Scientist: What surface does this binder cover? The target is an RNA polymerase sigma factor from Prevotellaceae: MKLLKPEERLVRDIQNGDRAAMRRLYDQYSGYIMAIVMRYVPDRDDVADVVQDTFVRIFTSMSQYEYRGEGTLRLWLSRVTANEALGFLRRKGNITFTDNIPDSPTDDEPDISQISDEALSEMIASLPEGYRVVLNLYVFGQMSHKEIADELGITPSTSASQYFHAKKMLANKIKEYNKRNAI

The starting design, our first reference, is a 94-residue minibinder: MKLSPDQQRAFERLLRDQIRLIIAAFSGNPPEVAAKVLGPPNVFVDDRPSKDPSVPIFPVDALRETAIAFGHATPRLLRKIERLKAEARAEKAA

Computed backbone of the complex, before any changes:
Amino acid sequence: MKLLKPEERLVRDIQNGDRAAMRRLYDQYSGYIMAIVMRYVPDRDDVADVVQDTFVRIFTSMSQYEYRGEGTLRLWLSRVTANEALGFLRRKGNITFTDNIPDSPTDDEPDISQISDEALSEMIASLPEGYRVVLNLYVFGQMSHKEIADELGITPSTSASQYFHAKKMLANKIKEYNKRNAI
Amino acid sequence: MKLSPDQQRAFERLLRDQIRLIIAAFSGNPPEVAAKVLGPPNVFVDDRPSKDPSVPIFPVDALRETAIAFGHATPRLLRKIERLKAEARAEKAA
């Protein structure tokens, strides 16, 4: 019998009803899931609620999950989390897609080498809602602008515009952060 | 929600992956870097709850116990779990 790698054994044990394995999943991935939710959801109290709702979804759907090799559990968890965060934003109200917010233009690639991981997450969370959502879906969700447009009920052109402006605004926020924290 | 030391380490690992993906986004190559960090695109995700009436009861009980053990249980979560258990029992009885 082949020995299972730790990730595959975790999945198998959970699917066989091992409560200790479910606790290990929660322990191993709560921080991971929280970091994803924080990119979508600006209110810290809402983050906790979305993380909890995500775990309800994971635990109620994992019996149907098909393990596809090393690293694919993490992928599945990240997609469930993104879907739950997006659903939360929709339930709270219509996602707002902002046209032409003036921002300082920048052509330069920002230097992100000195940014703490938490500061970057906070900068993304501070973007206007449409910018934040499209940036998350495109960069982290690996969705095309056509797929994003279908998901959000907008046009691919609108999705591309939101992404372009999200990058510009984020670059400006990073430049401001670097000025304040210059060594 | 207060993270344990292991949960905090997982949080920090994902935040580091965010740096790589943002660099790729500004360099114009997010699909290639995203595939290395996140795996291949187009992975189907089935996150619908199981249709087996007994599955929702057992997994949400395990979640309740786990959330309590980590100090993450809130009245909102506990009410949601009890609602799901009641729905599962009603479906099984029908």
């Amino acid at each position: 019998m082949k020995l299972l790698k730790p990730e595959e054994r975790l999945v198998r044990d959970i699917q066989n009803g091992d409560r200790a394995a479910m606790r290990r999943l929660y322990d191993q991935y709560s921080g991971y899931i929280m970091a994803i939710v924080m990119r979508y959801v600006p209110d810290r109290d809402d983050v906790a609620d979305v993380v909890q709702d995500t775990f309800v979804r994971i635990f109620t759907s994992m019996s149907q999950y098909e393990y596809r090799g090393e690293g694919t559990l993490r992928l599945w968890l990240s997609r469930v989390t993104a879907n739950e965060a997006l659903g939360f934003l929709r339930r709270k109200g219509n996602i707002t897609f902002t046209d032409n917010i003036p921002d300082s233009p920048t052509d330069d690639e920002p230097d992100i080498s000195q940014i703490s991981d938490e500061a970057l997450s906070e900068m993304i969370a501070s973007l206007p809602e449409g910018y934040r959502v499209v940036l998350n879906l495109y960069v982290f969700g690996q969705m095309s602008h056509k797929e994003i447009a279908d998901e959000l009920g907008i046009t691919p052109s609108t999705s591309a515009s939101q992404y372009f402006h999200a990058k510009k605004m984020l670059a400006n926020k990073i430049k401001e952060y670097n000025k304040r924290n210059a060594i | 929600m207060k993270l344990s030391p292991d949960q905090q380490r997982a949080f920090e690992r994902l935040l580091r992956d965010q740096i790589r993906l943002i660099i790729a986004a500004f360099s114009g190559n997010p699909p290639e870097v995203a595939a290395k960090v996140l795996g291949p695109p187009n992975v189907f995700v089935d996150d619908r709850p199981s249709k087996d009436p007994s599955v929702p009861i057992f997994p949400v009980d395990a979640l309740r116990e786990t959330a309590i053990a980590f100090g993450h249980a809130t009245p909102r979560l506990l009410r949601k779990i009890e609602r799901l258990k009641a729905e599962a029992r009603a479906e099984k009885a029908a």

Colleague: It covers a broad, mostly helical surface, where hydrophobic patches lie among charged side chains. All structures and binding effects here are computed predictions, with no experimental measurements behind them.

Scientist: How does P to L at binder position 30 stack up against the reference?

Colleague: Far behind it in predicted binding. In helix 2, proline only grazes target Y138 and Y163, while leucine rests against Y138 and V139. Distant binder L3 loses its packing, but the local contacts don't explain the drop.

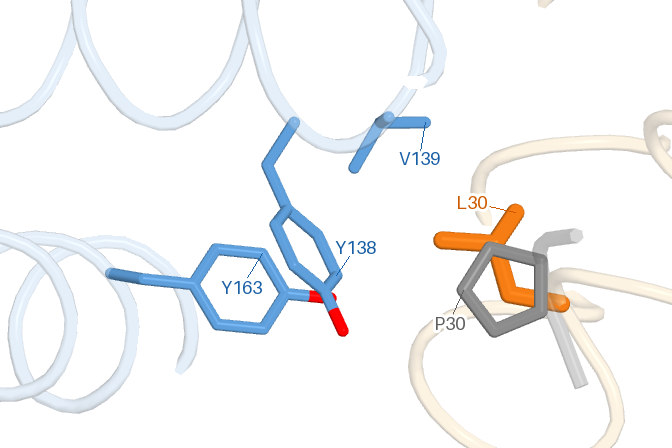
P to L at position 30 near target Y138, V139 and Y163, with the old side chain gray, the new one orange and target residues blue. The close-ups each come from a single predicted structure, whose polar contacts are dashed; the discussion ignores those that don't recur across predictions.

Scientist: Could E to K at position 65 give a tighter hold?

Colleague: No, a much looser hold is predicted. This helix 3 glutamate forms a salt bridge with target R19. The variant can't be placed reliably, but lysine would presumably turn that attraction into repulsion.

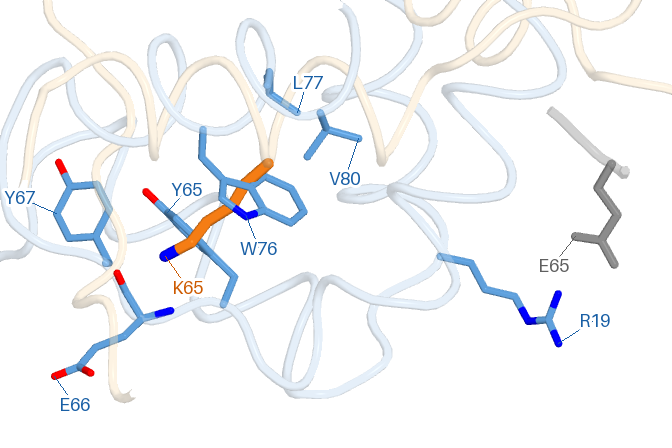
E to K at position 65, overlaid on the reference pose, with target residues including R19.

Scientist: Would A to D at position 69 disrupt binding?

Colleague: Yes, severely, in the prediction. The helix 3 alanine just brushes target R23. Aspartate might seem a natural partner for arginine, yet no dependable pose emerges, and the cause is unclear.

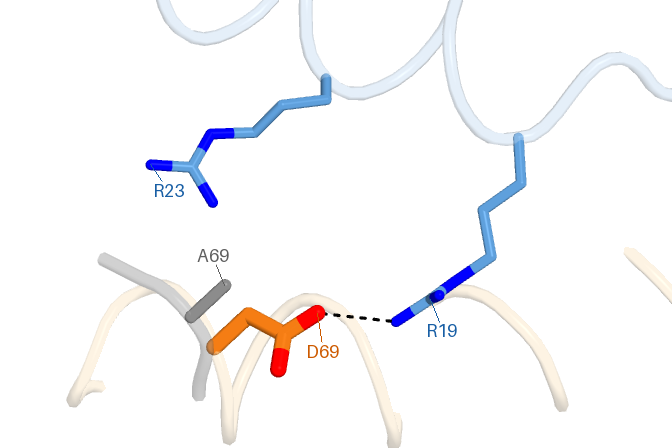
A to D at position 69, with target R19 and R23.

Scientist: Is binding gained or reduced with R to K at position 48?

Colleague: Predicted binding is greatly reduced. This loop arginine only skims target S61 and Q64, and the variant's placement is uncertain. Keeping the charge is apparently insufficient, though these contacts don't say why.

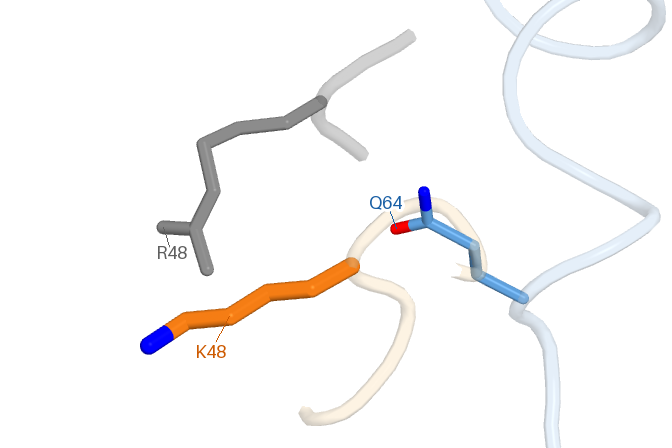
R to K at position 48, overlaid on the reference pose, with target Q64.

Scientist: How does P to L at position 41 change affinity?

Colleague: It probably lowers it sharply, with no reliable complex predicted. Proline hardly reaches target Q142, so its value may lie in shaping the binder's loop.

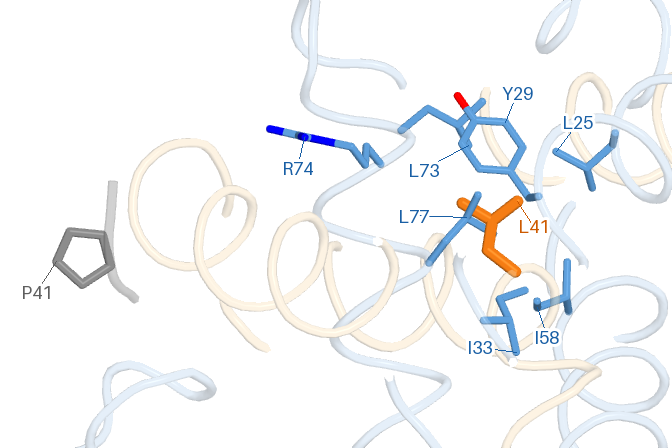
P to L at position 41, overlaid on the reference pose, with target residues including Y29, L73 and R74.

Scientist: Do D to E at position 47 and F to A at position 58 bring stronger binding?

Colleague: No, computed binding about matches the reference, which stays. Loop residue 47 goes from faint contacts to no steady ones. In helix 3, phenylalanine lies against target G17, R19 and M22, whereas alanine only grazes R19. Binder P59 picks up target M22, perhaps compensating.

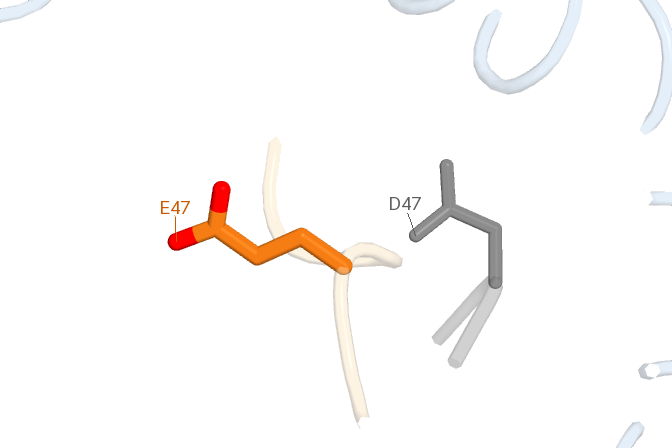
D to E at position 47, with the old binder overlaid on the new pose and no target residue close enough to draw.

Scientist: How does I to K at position 19 compare with the reference?

Colleague: Ahead of it in predicted binding, so this becomes the reference. The helix 1 isoleucine contacts target I112 and L120. Lysine keeps both, adding a salt bridge to D117 and hydrogen bonds to the backbone of S113 and I115. Its carbon chain seems to serve the hydrophobic patch while its charged tip satisfies the polar rim, outweighing some polar contacts lost elsewhere.

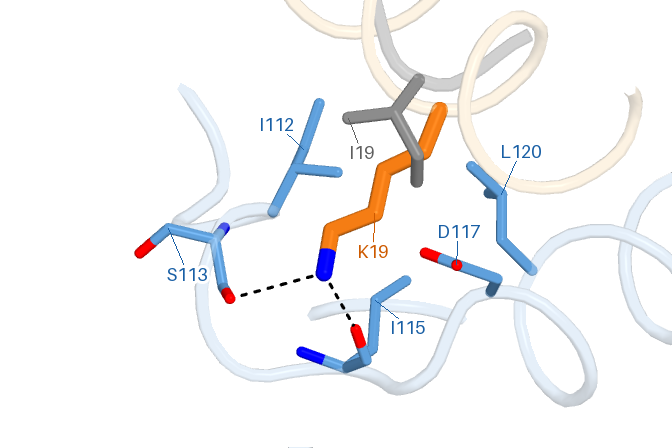
I to K at position 19, with target I112, S113, I115, D117 and L120.

Scientist: Could P to K at position 41 with T to Q at position 66 tighten the hold?

Colleague: No, the modelled hold is looser. The loop lysine meets target Q142 more fully and pairs with E147. In helix 3, glutamine trades threonine's packing against target R23 and Y26 for R19 and M22. Hydrogen bonds to target D27 also disappear. This trial can't separate the two swaps.

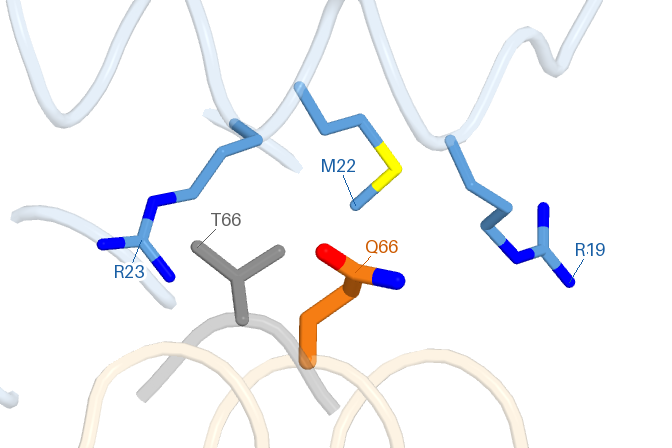
T to Q at position 66, with the old binder overlaid on the new pose, beside target R19, M22 and R23.

Scientist: Would I to M at position 22 disrupt binding?

Colleague: No, predicted binding looks undisturbed, though the swap isn't kept. Both side chains reach from helix 1 to target L120, I124 and F140, with methionine exchanging L170 for L135. This pocket seems to accept either hydrophobic shape.

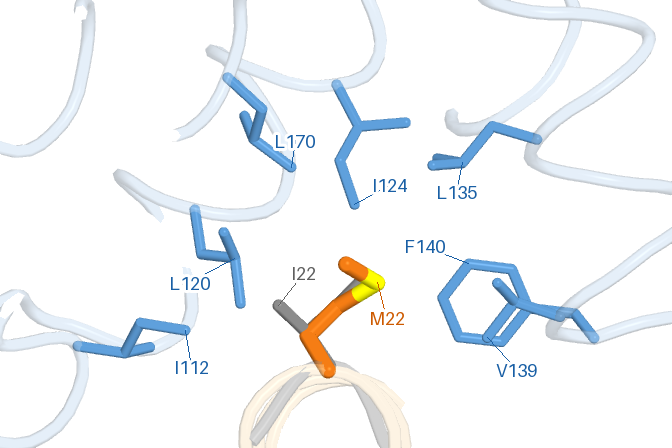
I to M at position 22, with target L120, I124, L135, F140 and L170.

Scientist: Is binding gained or reduced with L to S at position 3?

Colleague: Much reduced, by the prediction. Leucine in the opening loop covers target G31 and M34, while small, polar serine makes no lasting contact. Neighbouring binder M1 and S4 lose contacts too, suggesting that leucine anchors this end.

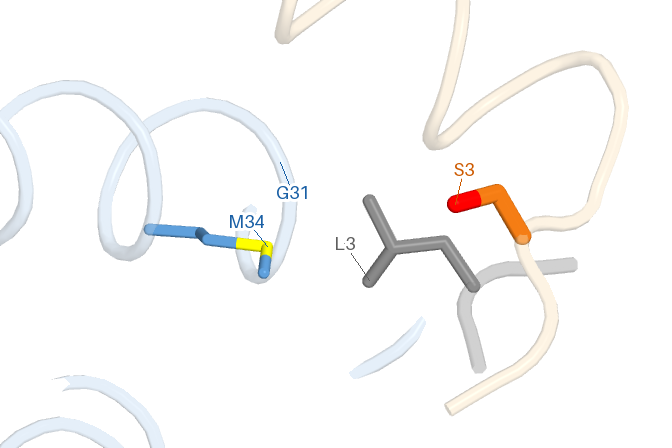
L to S at position 3, with target G31 and M34.

Scientist: What does D to Y at position 47 do to affinity?

Colleague: It probably leaves it unchanged, the predictions say, so aspartate stays. Both touch target V80. Tyrosine adds packing against N83 but loses the backbone hydrogen bond to S61, possibly an even trade for this loop.

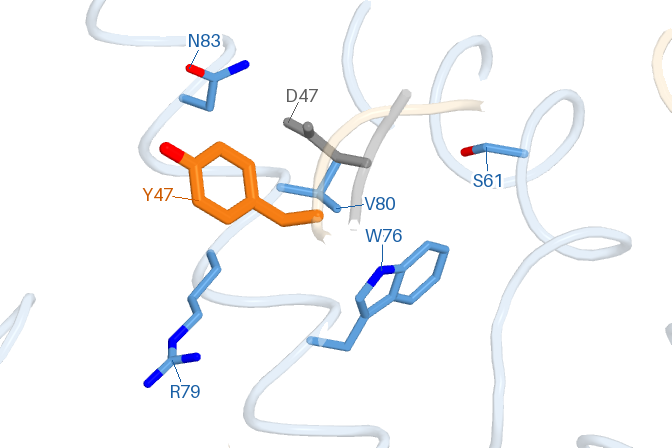
D to Y at position 47, with target S61, V80 and N83.

Scientist: Does R to N at position 76 bring stronger binding?

Colleague: No, modelled binding roughly matches the reference, which stands. The helix 4 arginine forms salt bridges with target D49 and D53. Asparagine hydrogen-bonds to D49 instead, and binder T74 now does too, which may offset the lost charge.

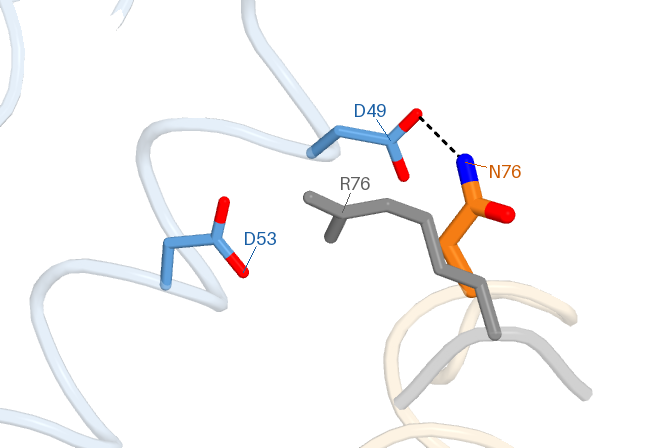
R to N at position 76, with target D49 and D53.

Scientist: How does F to L at position 11 with L to N at position 15 stack up?

Colleague: Far behind the reference in predicted binding. On helix 1, F11 spans target G31, M34, A35 and M38, and binder L15 leans on target D117 and E118. The variant has no trustworthy pose. Lost hydrophobic bulk is a plausible cause, but either swap could be responsible.

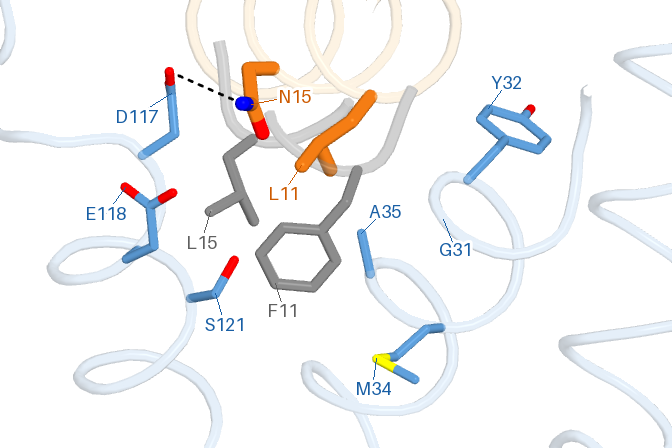
F to L at position 11 and L to N at position 15, with target G31, M34, A35, D117 and E118.

Scientist: Could Q to R at position 7 give a tighter hold?

Colleague: No, a far looser one is expected. This helix 1 glutamine hydrogen-bonds to target D27 and sits against S30. Arginine's charge should suit D27, but it may be too bulky. Without a reliable pose, that remains a guess.

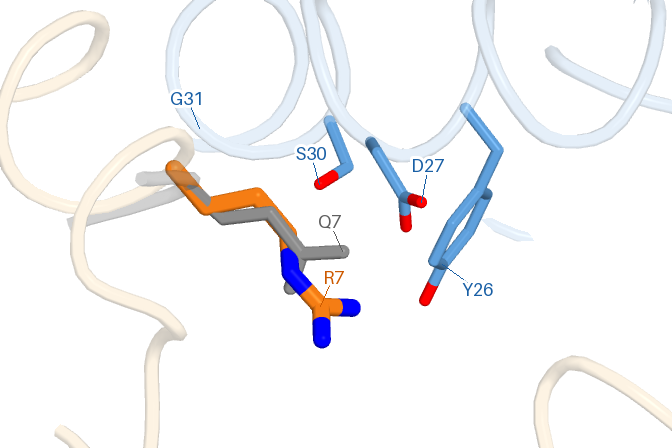
Q to R at position 7, with target Y26, D27, S30 and G31.

Scientist: Would P to L at position 30 with P to A at position 59 disrupt binding?

Colleague: No, the pair enhances predicted binding, and both enter the reference. Leucine reaches target Y138 and V139, where proline had no steady contact. In helix 3, alanine retains proline's contact with target F59. Elsewhere, binder V43 gains target L75. The leucine swap alone fared badly, but that was before K19 was present, so alanine can't simply take the credit.

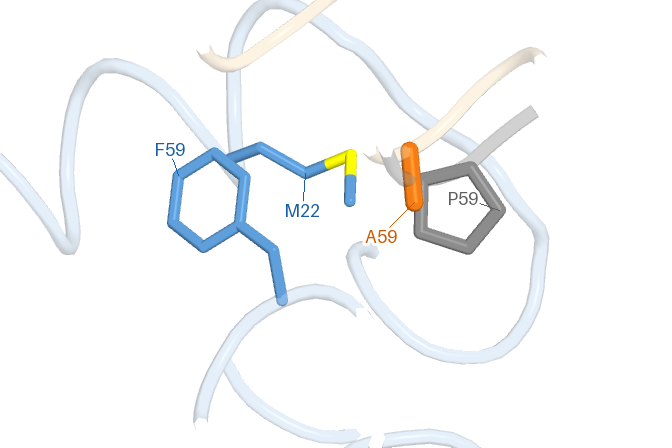
P to A at position 59, with target M22 and F59.

Scientist: Is binding gained or reduced with V to L at position 60?

Colleague: Gained, in the prediction, making this the reference. Valine in helix 3 scarcely reaches target T60, while leucine settles against it, probably because its extra carbon closes a gap. Binder D47 and R48 also gain contacts.

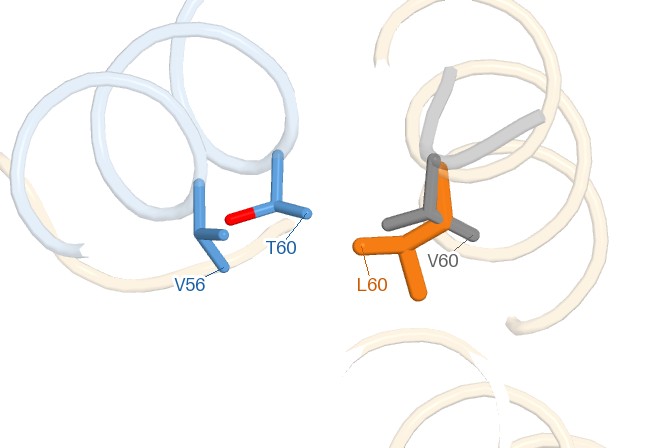
V to L at position 60, with target V56 and T60.

Scientist: How does E to K at position 12 change affinity?

Colleague: Predicted affinity is about unchanged, so glutamate stays. It sits on helix 1 near the like charge of target E118. Lysine removes that possible repulsion but only brushes D117 and E118, suggesting that charge matters little here.

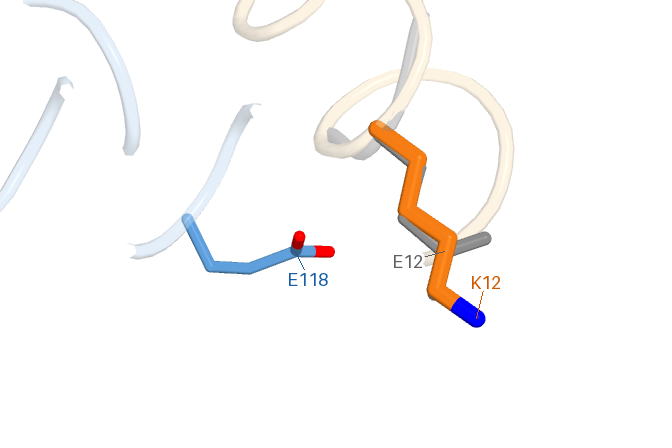
E to K at position 12, with target E118.

Scientist: Which design comes out best overall?

Colleague: The one carrying K19, L30, A59 and L60, predicted to bind far better than the start: MKLSPDQQRAFERLLRDQKRLIIAAFSGNLPEVAAKVLGPPNVFVDDRPSKDPSVPIFALDALRETAIAFGHATPRLLRKIERLKAEARAEKAA

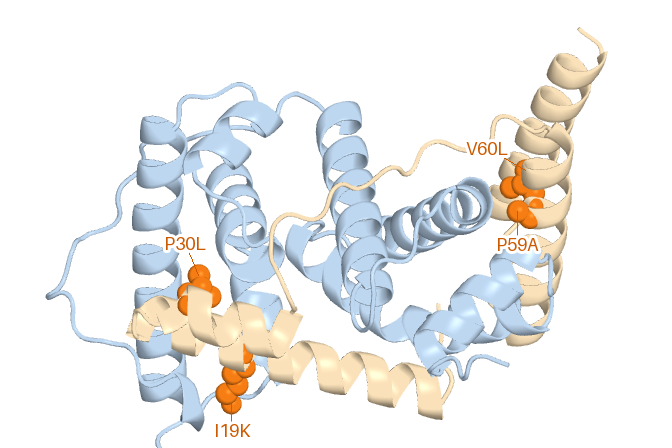
The final complex, with the target pale blue, the binder pale orange and side chains that differ from the start as orange spheres.

Scientist: So what does this target want from a binder?

Colleague: The predictions favor hydrophobic binder side chains at position 3, and probably 11, against target G31 and M34, at 22 in the pocket by target L120 and F140, and at 60 with enough reach for target T60. They favor precisely fitted polar groups too: binder Q7 for target D27, E65 for target R19, and K19 for target D117 and the nearby backbone. Binder L30 and A59 are supported only together, while positions 12, 47 and 76 tolerate the swaps tried.

They argue against serine at binder position 3, positive charge at 65, and casually replacing P41, R48 or A69 just because their contacts look slight. A nearby opposite charge is not enough reason for a swap: the charged substitution that improves predicted binding also preserves the existing hydrophobic packing.